# Side-chain changes in a nanobody against a Sphingobium STAS/SEC14 domain protein

A tryptophan on a helix, flanked by a methionine and a tyrosine, marked the nanobody's site on the STAS/SEC14 domain-containing protein of Sphingobium phenoxybenzoativorans. All structures were predicted, and all differences in binding were computed from them rather than measured.

Target sequence: MISRDYSDEDGIILVTATGAWNEHDVDQHYEALRLEIAARRETGLPILLLSDVTQAKRQAPAVERRTMWQIEQTFAPGDRLAVLVTDADDKAHVRGLLGKADMAAFSSKIAAQMWLLYEGLEAPR

Starting nanobody sequence: DVQLVESGGGLVQAGGSLRVSCAASGRTSRIIFVGWFRQAPGKEREFVAAIVWSGGSTYYADSVKGRFTISRDSAKNTVYLQMNSLKPEDTAVYYCAAITDRRFLDFFDPSDYDYWGQGTQVTVSS

Structure prediction before any mutation:
């Protein structure tokens, strides 16, 4: 089951997912997220999102492909997505899936939050 | 090809201060983070502090916050760890390390660091 908690601290959206889910769950989550993102886009600031999947295991390949497609439809240049995992194998796996400078995987929540907010790693003006 | 050399370790009394240095050479323009880690006998290597190479932002483990200060001298490509109010539990080998790959920016995780120094011993006696 995907459980979603939105946080406004420092402008970071926190998404928490637990257990297992299917492609329909992914679609429902991203439809809801896009509504939240649309409201925040009116501020003119980039979207900073922390996806906490530390309570979930590796998803099936079809679910992963659907998730990557949803990410591509949801995030724009200048946005940052940090994925929080607990397992070094899962960190490497997620890094392989993301493959982009604005999307990164972490095993430390503090490092993920600091990366999301770190000005020196932002895209040029 | 980044090379890191630590120096400045030694024996110090509890409550004392010590400054360790990490001299970087080679392709230092590739460095994104420099971090200090420490390893006590029989324990895993633990994060101490990190600094962003170009911007100077700093991060600390809770156990050293307020006592330790990480800094950089960009003219000398050297990162310092000033350790104040030292405790016996700070006794460890201190390693500096660098991250040069933007895909591996988990600076609390030693496995994300692709270059390491040889270490310098810090011993705090009571």
């Amino acid at each position: 089951m995907i459980s979603r908690d939105y946080s406004d601290e420092d402008g970071i959206i926190l998404v928490t997912a637990t257990g297992a889910w299917n492609e329909h769950d992914v679609d429902q989550h991203y439809e809801a997220l896009r509504l939240e993102i649309a409201a925040r886009r009116e501020t003119g600031l980039p979207i900073l999102l922390l996806s906490d999947v530390t309570q979930a295991k590796r998803q099936a390949p079809a679910v992963e492909r659907r998730t990557m497609w949803q990410i591509e439809q949801t995030f724009a240049p200048g946005d940052r997505l940090a994925v929080l995992v607990t397992d070094a194998d899962d960190k490497a796996h997620v890094r392989g899936l993301l493959g982009k400078a604005d999307m990164a995987a972490f095993s430390s929540k503090i490092a993920a939050q600091m990366w999301l907010l770190y000005e020196g790693l932002e895209a040029p003006r | 090809d980044v090379q890191l050399v630590e120096s400045g370790g030694g024996l110090v009394q509890a409550g004392g201060s010590l400054r360790v240095s990490c001299a970087a050479s080679g392709r230092t323009s590739r460095i994104i983070f420099v971090g200090w880690f420490r390893q006590a006998p029989g324990k895993e290597r633990e994060f101490v502090a990190a600094i962003v190479w170009s911007g100077g932002s700093t991060y600390y483990a809770d156990s050293v916050k307020g006592r330790f200060t990480i800094s950089r001298d960009s003219a000398k490509n050297t990162v310092y760890l000033q350790m104040n109010s030292l405790k016996p539990e700070d006794t460890a080998v201190y390693y500096c390390a660098a991250i040069t790959d933007r895909r591996f920016l988990d600076f609390f995780d030693p496995s994300d660091y692709d270059y390491w120094g040889q270490g310098t011993q810090v011993t705090v006696s009571s």

Residues were numbered sequentially along each chain, without an antibody numbering scheme. Each design was built on and compared with the best one so far, called the reference.

## L105M

The CDR3 change L105M outperformed the starting nanobody in silico and became the reference. Leu105 had rested against target Trp115, while methionine also reached Met114, Tyr118 and Leu121. Its longer, unbranched chain probably followed this hydrophobic surface more closely.

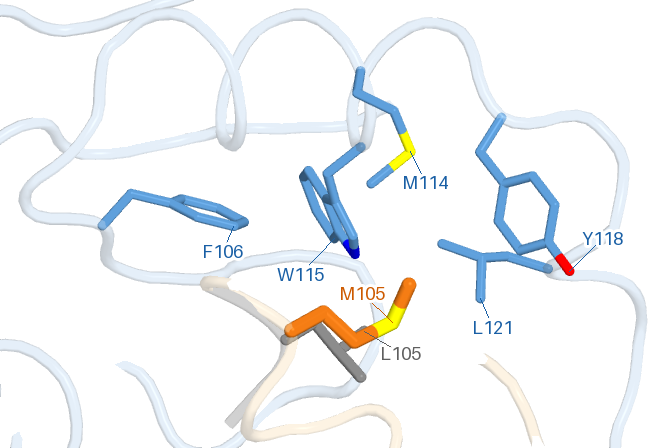
L105M, with the old side chain in gray, the new one in orange and target Phe106, Met114, Trp115, Tyr118 and Leu121 in blue. Here and below, any dashes link polar atoms that lie close in one sampled model; only those that persist from model to model count as bonds in the text.

## S54Y and R103K

Combining S54Y in CDR2 with R103K in CDR3 gave a design predicted to bind worse, and neither change was kept. Ser54 had hydrogen-bonded to target Tyr118, whereas tyrosine lay against the target loop at Glu122, Ala123 and Pro124. Lys103, like the arginine, only grazed target Arg95, and it also brushed Gly99. The effects of the two changes could not be separated.

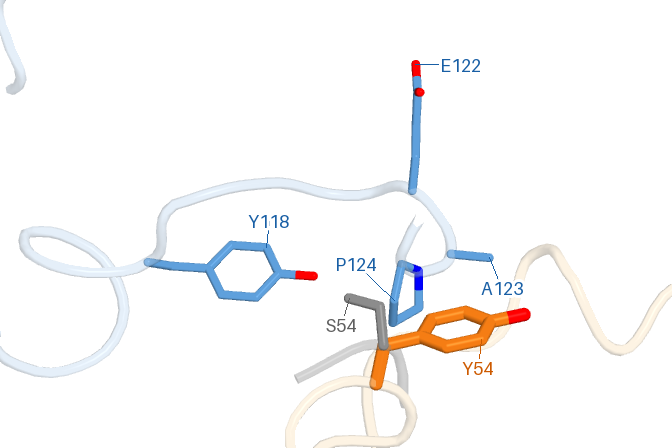
S54Y beside target Tyr118, Glu122, Ala123 and Pro124.

## Y59D

Y59D in CDR2 underperformed by a wide margin in silico, so tyrosine stayed. Tyr59 had leaned on target Ile110, and the aspartate variant could not be placed reliably. A short, charged side chain was probably a poor substitute for a ring beside this nonpolar residue.

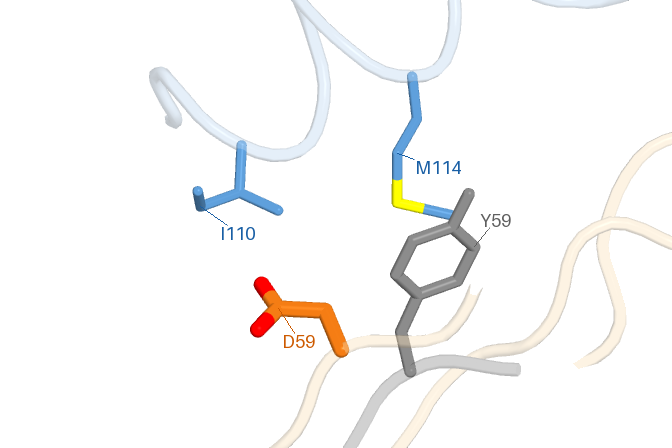
Y59D with target Ile110 and Met114.

## R102F

With R102F in CDR3, the nanobody was predicted to bind better, and the change was carried forward. Arg102 had touched target Leu121 but sat near the similarly charged Arg125. Phenylalanine settled against target Arg80, Trp115 and Tyr118, and its backbone hydrogen-bonded to Trp115. Both relief of repulsion and aromatic packing may have contributed.

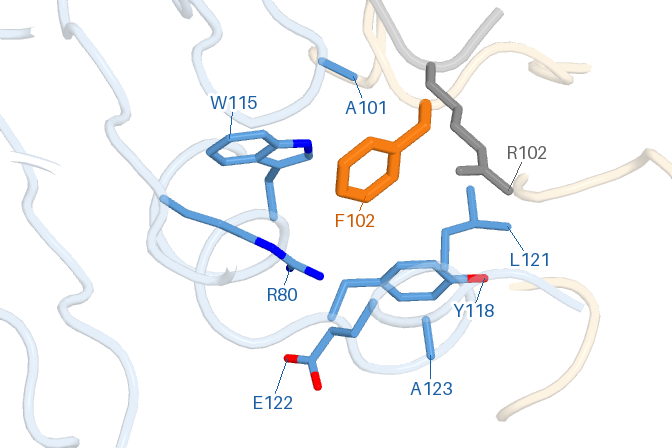
R102F among target Arg80, Trp115, Tyr118 and Leu121.

## M105L

The reversion M105L was predicted to bind far worse, and methionine was retained. Leucine contacted target Phe106, Ala111 and Trp115 but gave up Met114 and Tyr118. Binder Ile32 also lost target Tyr118, and binder Phe102 lost its Arg80 contact and its hydrogen bond to Trp115. Although binder Asp106 gained contacts with target Ser107 and Ser108, the branched leucine appeared to shift CDR3 unfavorably.

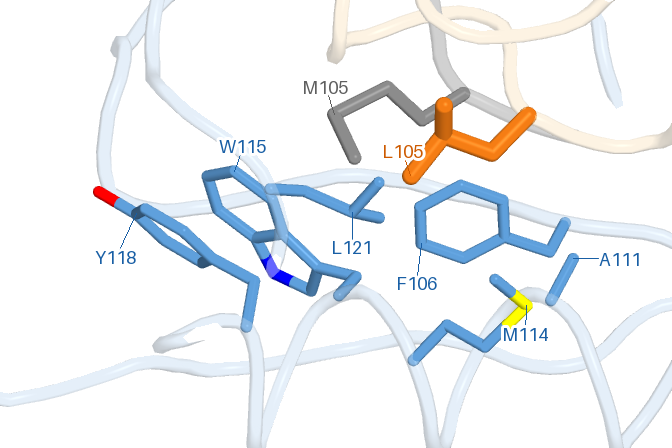
M105L with target Phe106, Ala111, Met114, Trp115 and Tyr118.

## F102W and D109V

The CDR3 pair F102W and D109V greatly underperformed the reference in silico and was dropped. Phe102 had fitted against target Arg80, Trp115 and Tyr118, and Asp109 had formed a salt bridge with target Lys91. No dependable arrangement emerged for the variant. The larger ring, the missing charge or both could have been responsible.

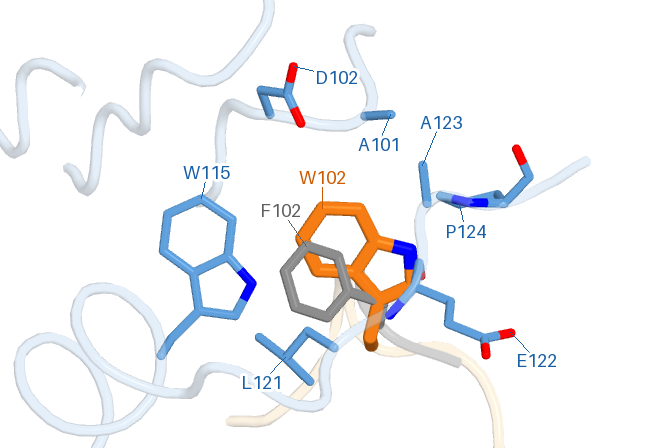
F102W near target Trp115, Leu121, Glu122 and Pro124.

## S54W

Predicted binding was worse with S54W, leaving the reference unchanged. Ser54 had only skimmed target Tyr118 in this reference, while tryptophan covered Glu122, Ala123 and Pro124. Other binder residues gained contacts with target Met114 and Leu121, but Ile32 parted from target Tyr118, and Phe102 from target Arg80 and Trp115. Tyrosine had reached the same loop earlier, suggesting that a large ring here cost more than it added.

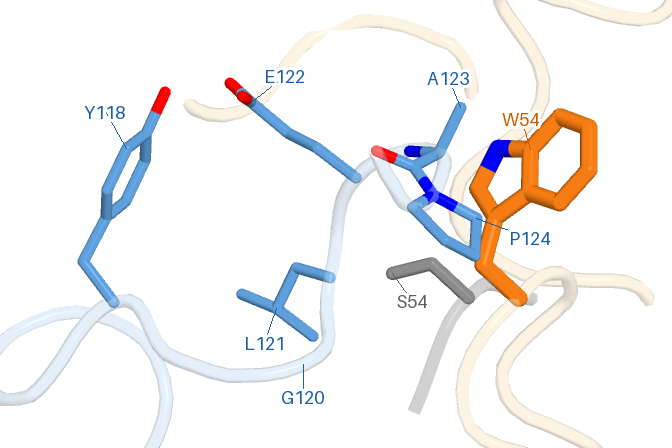
S54W beside target Tyr118, Glu122, Ala123 and Pro124.

## F104Y

F104Y in CDR3 outperformed the reference in silico and replaced it. Both rings lay against target Arg95, and elsewhere binder Ile32 gained a contact with target Leu121. Tyrosine can suit an arginine neighbor by offering an aromatic face with a polar edge, but the local contacts did not explain the gain.

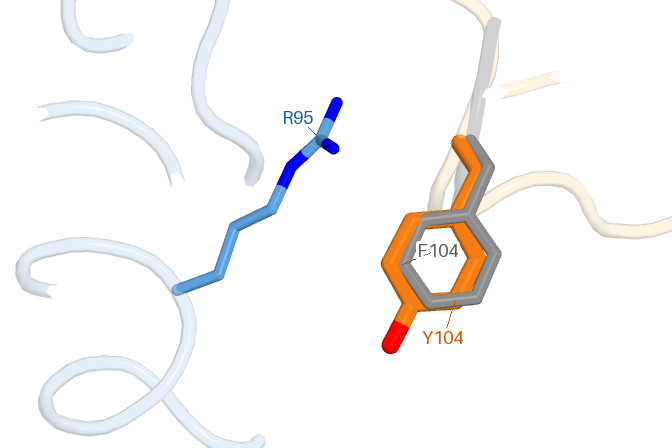
F104Y with target Arg95.

## R30S and R103Q

A design carrying R30S in CDR1 and R103Q in CDR3 was predicted to bind much worse and was set aside. Neither residue at position 30 engaged the target consistently. Gln103 kept the arginine's contact with target Ala101 and added a hydrogen bond to the Lys100 backbone. Binder Phe102 gained target Glu122, but both it and binder Ile32 lost Leu121. These modest shifts did not clearly explain so large a decline or implicate either change alone.

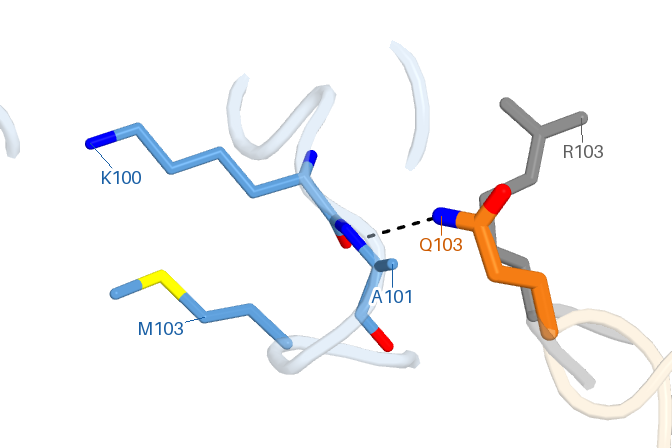
R103Q with target Lys100, Ala101 and Met103.

## I32Y and V52M

Together, I32Y in CDR1 and V52M in CDR2 improved predicted binding, and both entered the reference. Ile32 had touched target Tyr118 and Leu121; tyrosine met Tyr118 and Glu122 and hydrogen-bonded to the Glu122 backbone. Val52 had scarcely reached target Tyr118, whereas methionine packed against it and Met114. In CDR3, Arg103, Met105 and Asp106 gained contacts with target Lys100, Phe106 and Ser108, respectively. The longer side chains plausibly filled space around Tyr118, although neither was tested alone.

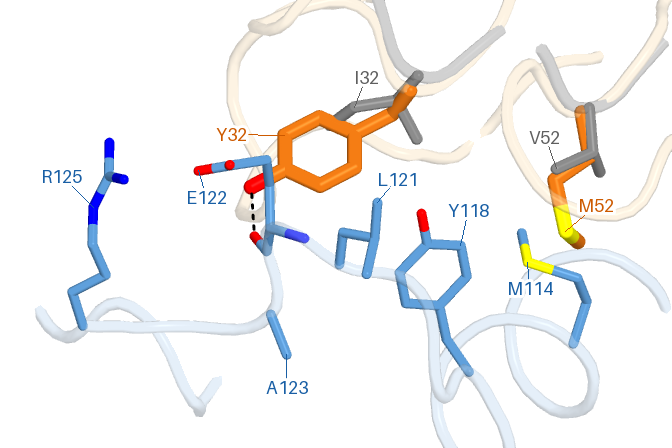
I32Y and V52M with target Met114, Tyr118, Leu121 and Glu122.

## Y104E

Y104E underperformed severely in silico and was discarded. Tyr104 had rested on target Arg95, and the glutamate variant yielded no trustworthy placement. Although glutamate could in principle pair with arginine, the result suggested that a broad ring mattered more here than opposite charge.

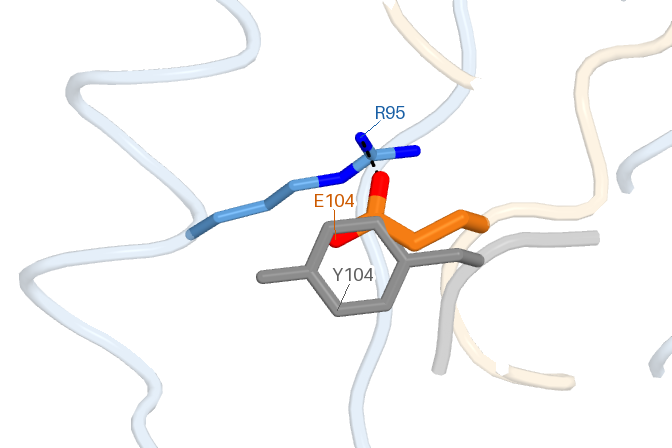
Y104E with target Arg95.

## Y104V and F107K

Far worse binding was predicted for Y104V with F107K, so the reference stood. The changes removed the CDR3 rings that had covered target Arg95 (Tyr104) and target Ala111 and Met114 (Phe107), and the resulting complex was uncertain. Valine may have been too short, or lysine too polar for the nonpolar helix face.

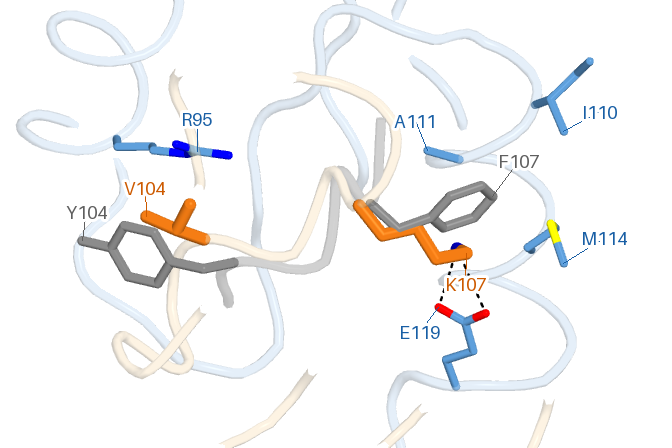
Y104V and F107K with target Arg95, Ile110, Ala111 and Met114.

## Y104L and D106Q

Y104L combined with D106Q strongly underperformed in silico and was not retained. In the reference, Tyr104 lay on target Arg95, while Asp106 formed a salt bridge with target Lys91, touched Phe106, and hydrogen-bonded to the Ser107 side chain and the Ser107 and Ser108 backbone. The variant could not be positioned with confidence. Losing either the ring or the charge might have accounted for this.

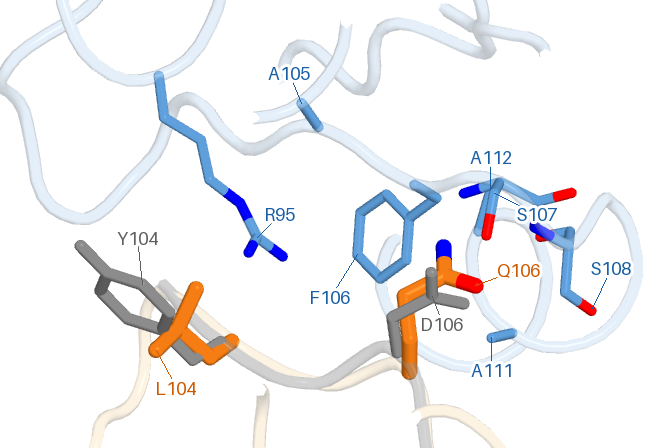
Y104L and D106Q laid onto the earlier design's pose, with target Arg95, Phe106, Ser107 and Ser108.

## D106H

The single change D106H was predicted to bind far worse, and aspartate remained. No reliable binding mode was found. A bulky, largely neutral imidazole probably could not reproduce the carboxylate's pairing with target Lys91 or its fit against Ser107 and Ser108.

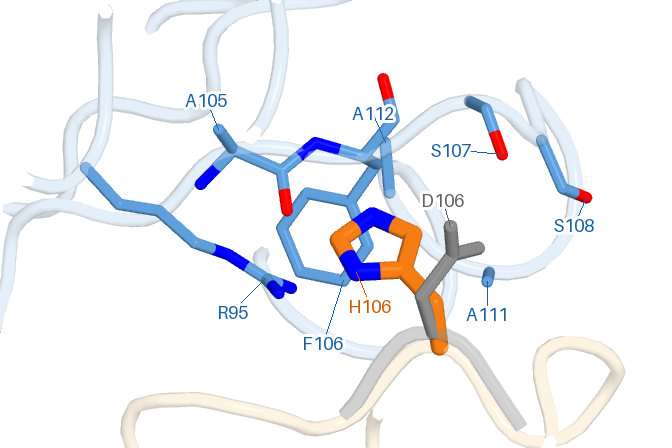
D106H superimposed on the earlier design's pose, with target Phe106, Ser107, Ser108 and Ala111.

## D106E

D106E underperformed the reference by a large margin in silico and was not adopted. Glutamate preserved the salt bridge to target Lys91, the Phe106 contact and the hydrogen bonds to Ser107 and Ser108, and it also packed against Ser107. However, binder Met105 lost target Tyr118, and binder Asp112 lost its salt bridge to Lys91. Accommodating the extra methylene apparently displaced other parts of CDR3.

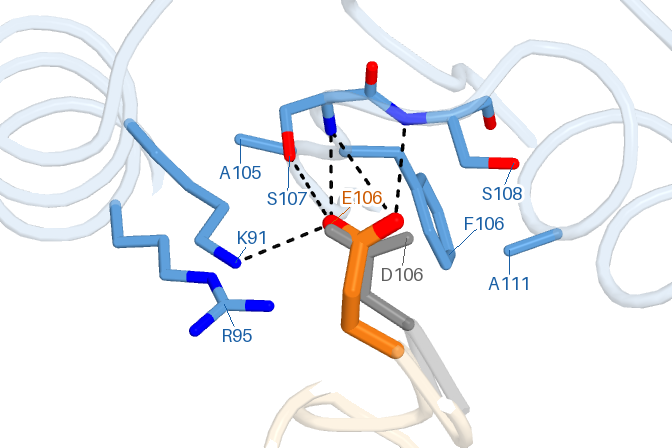
D106E with target Lys91, Phe106, Ser107 and Ser108.

## The final design and the target's preferences

The best design carried I32Y, V52M, R102F, F104Y and L105M. It was predicted to bind far better than the starting nanobody, with a confidently modelled interface.

Final sequence: DVQLVESGGGLVQAGGSLRVSCAASGRTSRIYFVGWFRQAPGKEREFVAAIMWSGGSTYYADSVKGRFTISRDSAKNTVYLQMNSLKPEDTAVYYCAAITDFRYMDFFDPSDYDYWGQGTQVTVSS

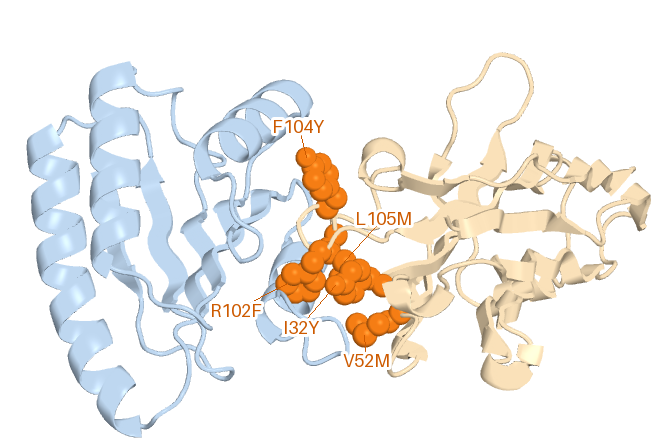
The final complex, with the target in pale blue, the binder in pale orange and side chains that differ from the start as orange spheres.

The predictions favored a binder that covered target Met114, Trp115 and Tyr118 with aromatic and flexible nonpolar side chains: phenylalanine at 102, methionine at 105 and, as a pair, tyrosine at 32 and methionine at 52. They also favored a ring at 104 against target Arg95, preferably tyrosine, and Tyr59 against target Ile110. Binder Phe107 and Phe108 extended the nonpolar contact, although the former was changed only in combination and the latter never.

On the polar side, aspartate was preferred at binder position 106, where length seemed to matter as well as charge. Binder Asp109 and Asp112 joined it around target Lys91, but their individual importance was not established.

The predictions disfavored arginine at 102, leucine at 105, tryptophan at 54, acidic replacements for the rings at 59 and 104, and even glutamate at 106. They also argued against removing Arg30 and Arg103 together. Added contacts tended to be favored only when the existing CDR3 packing survived.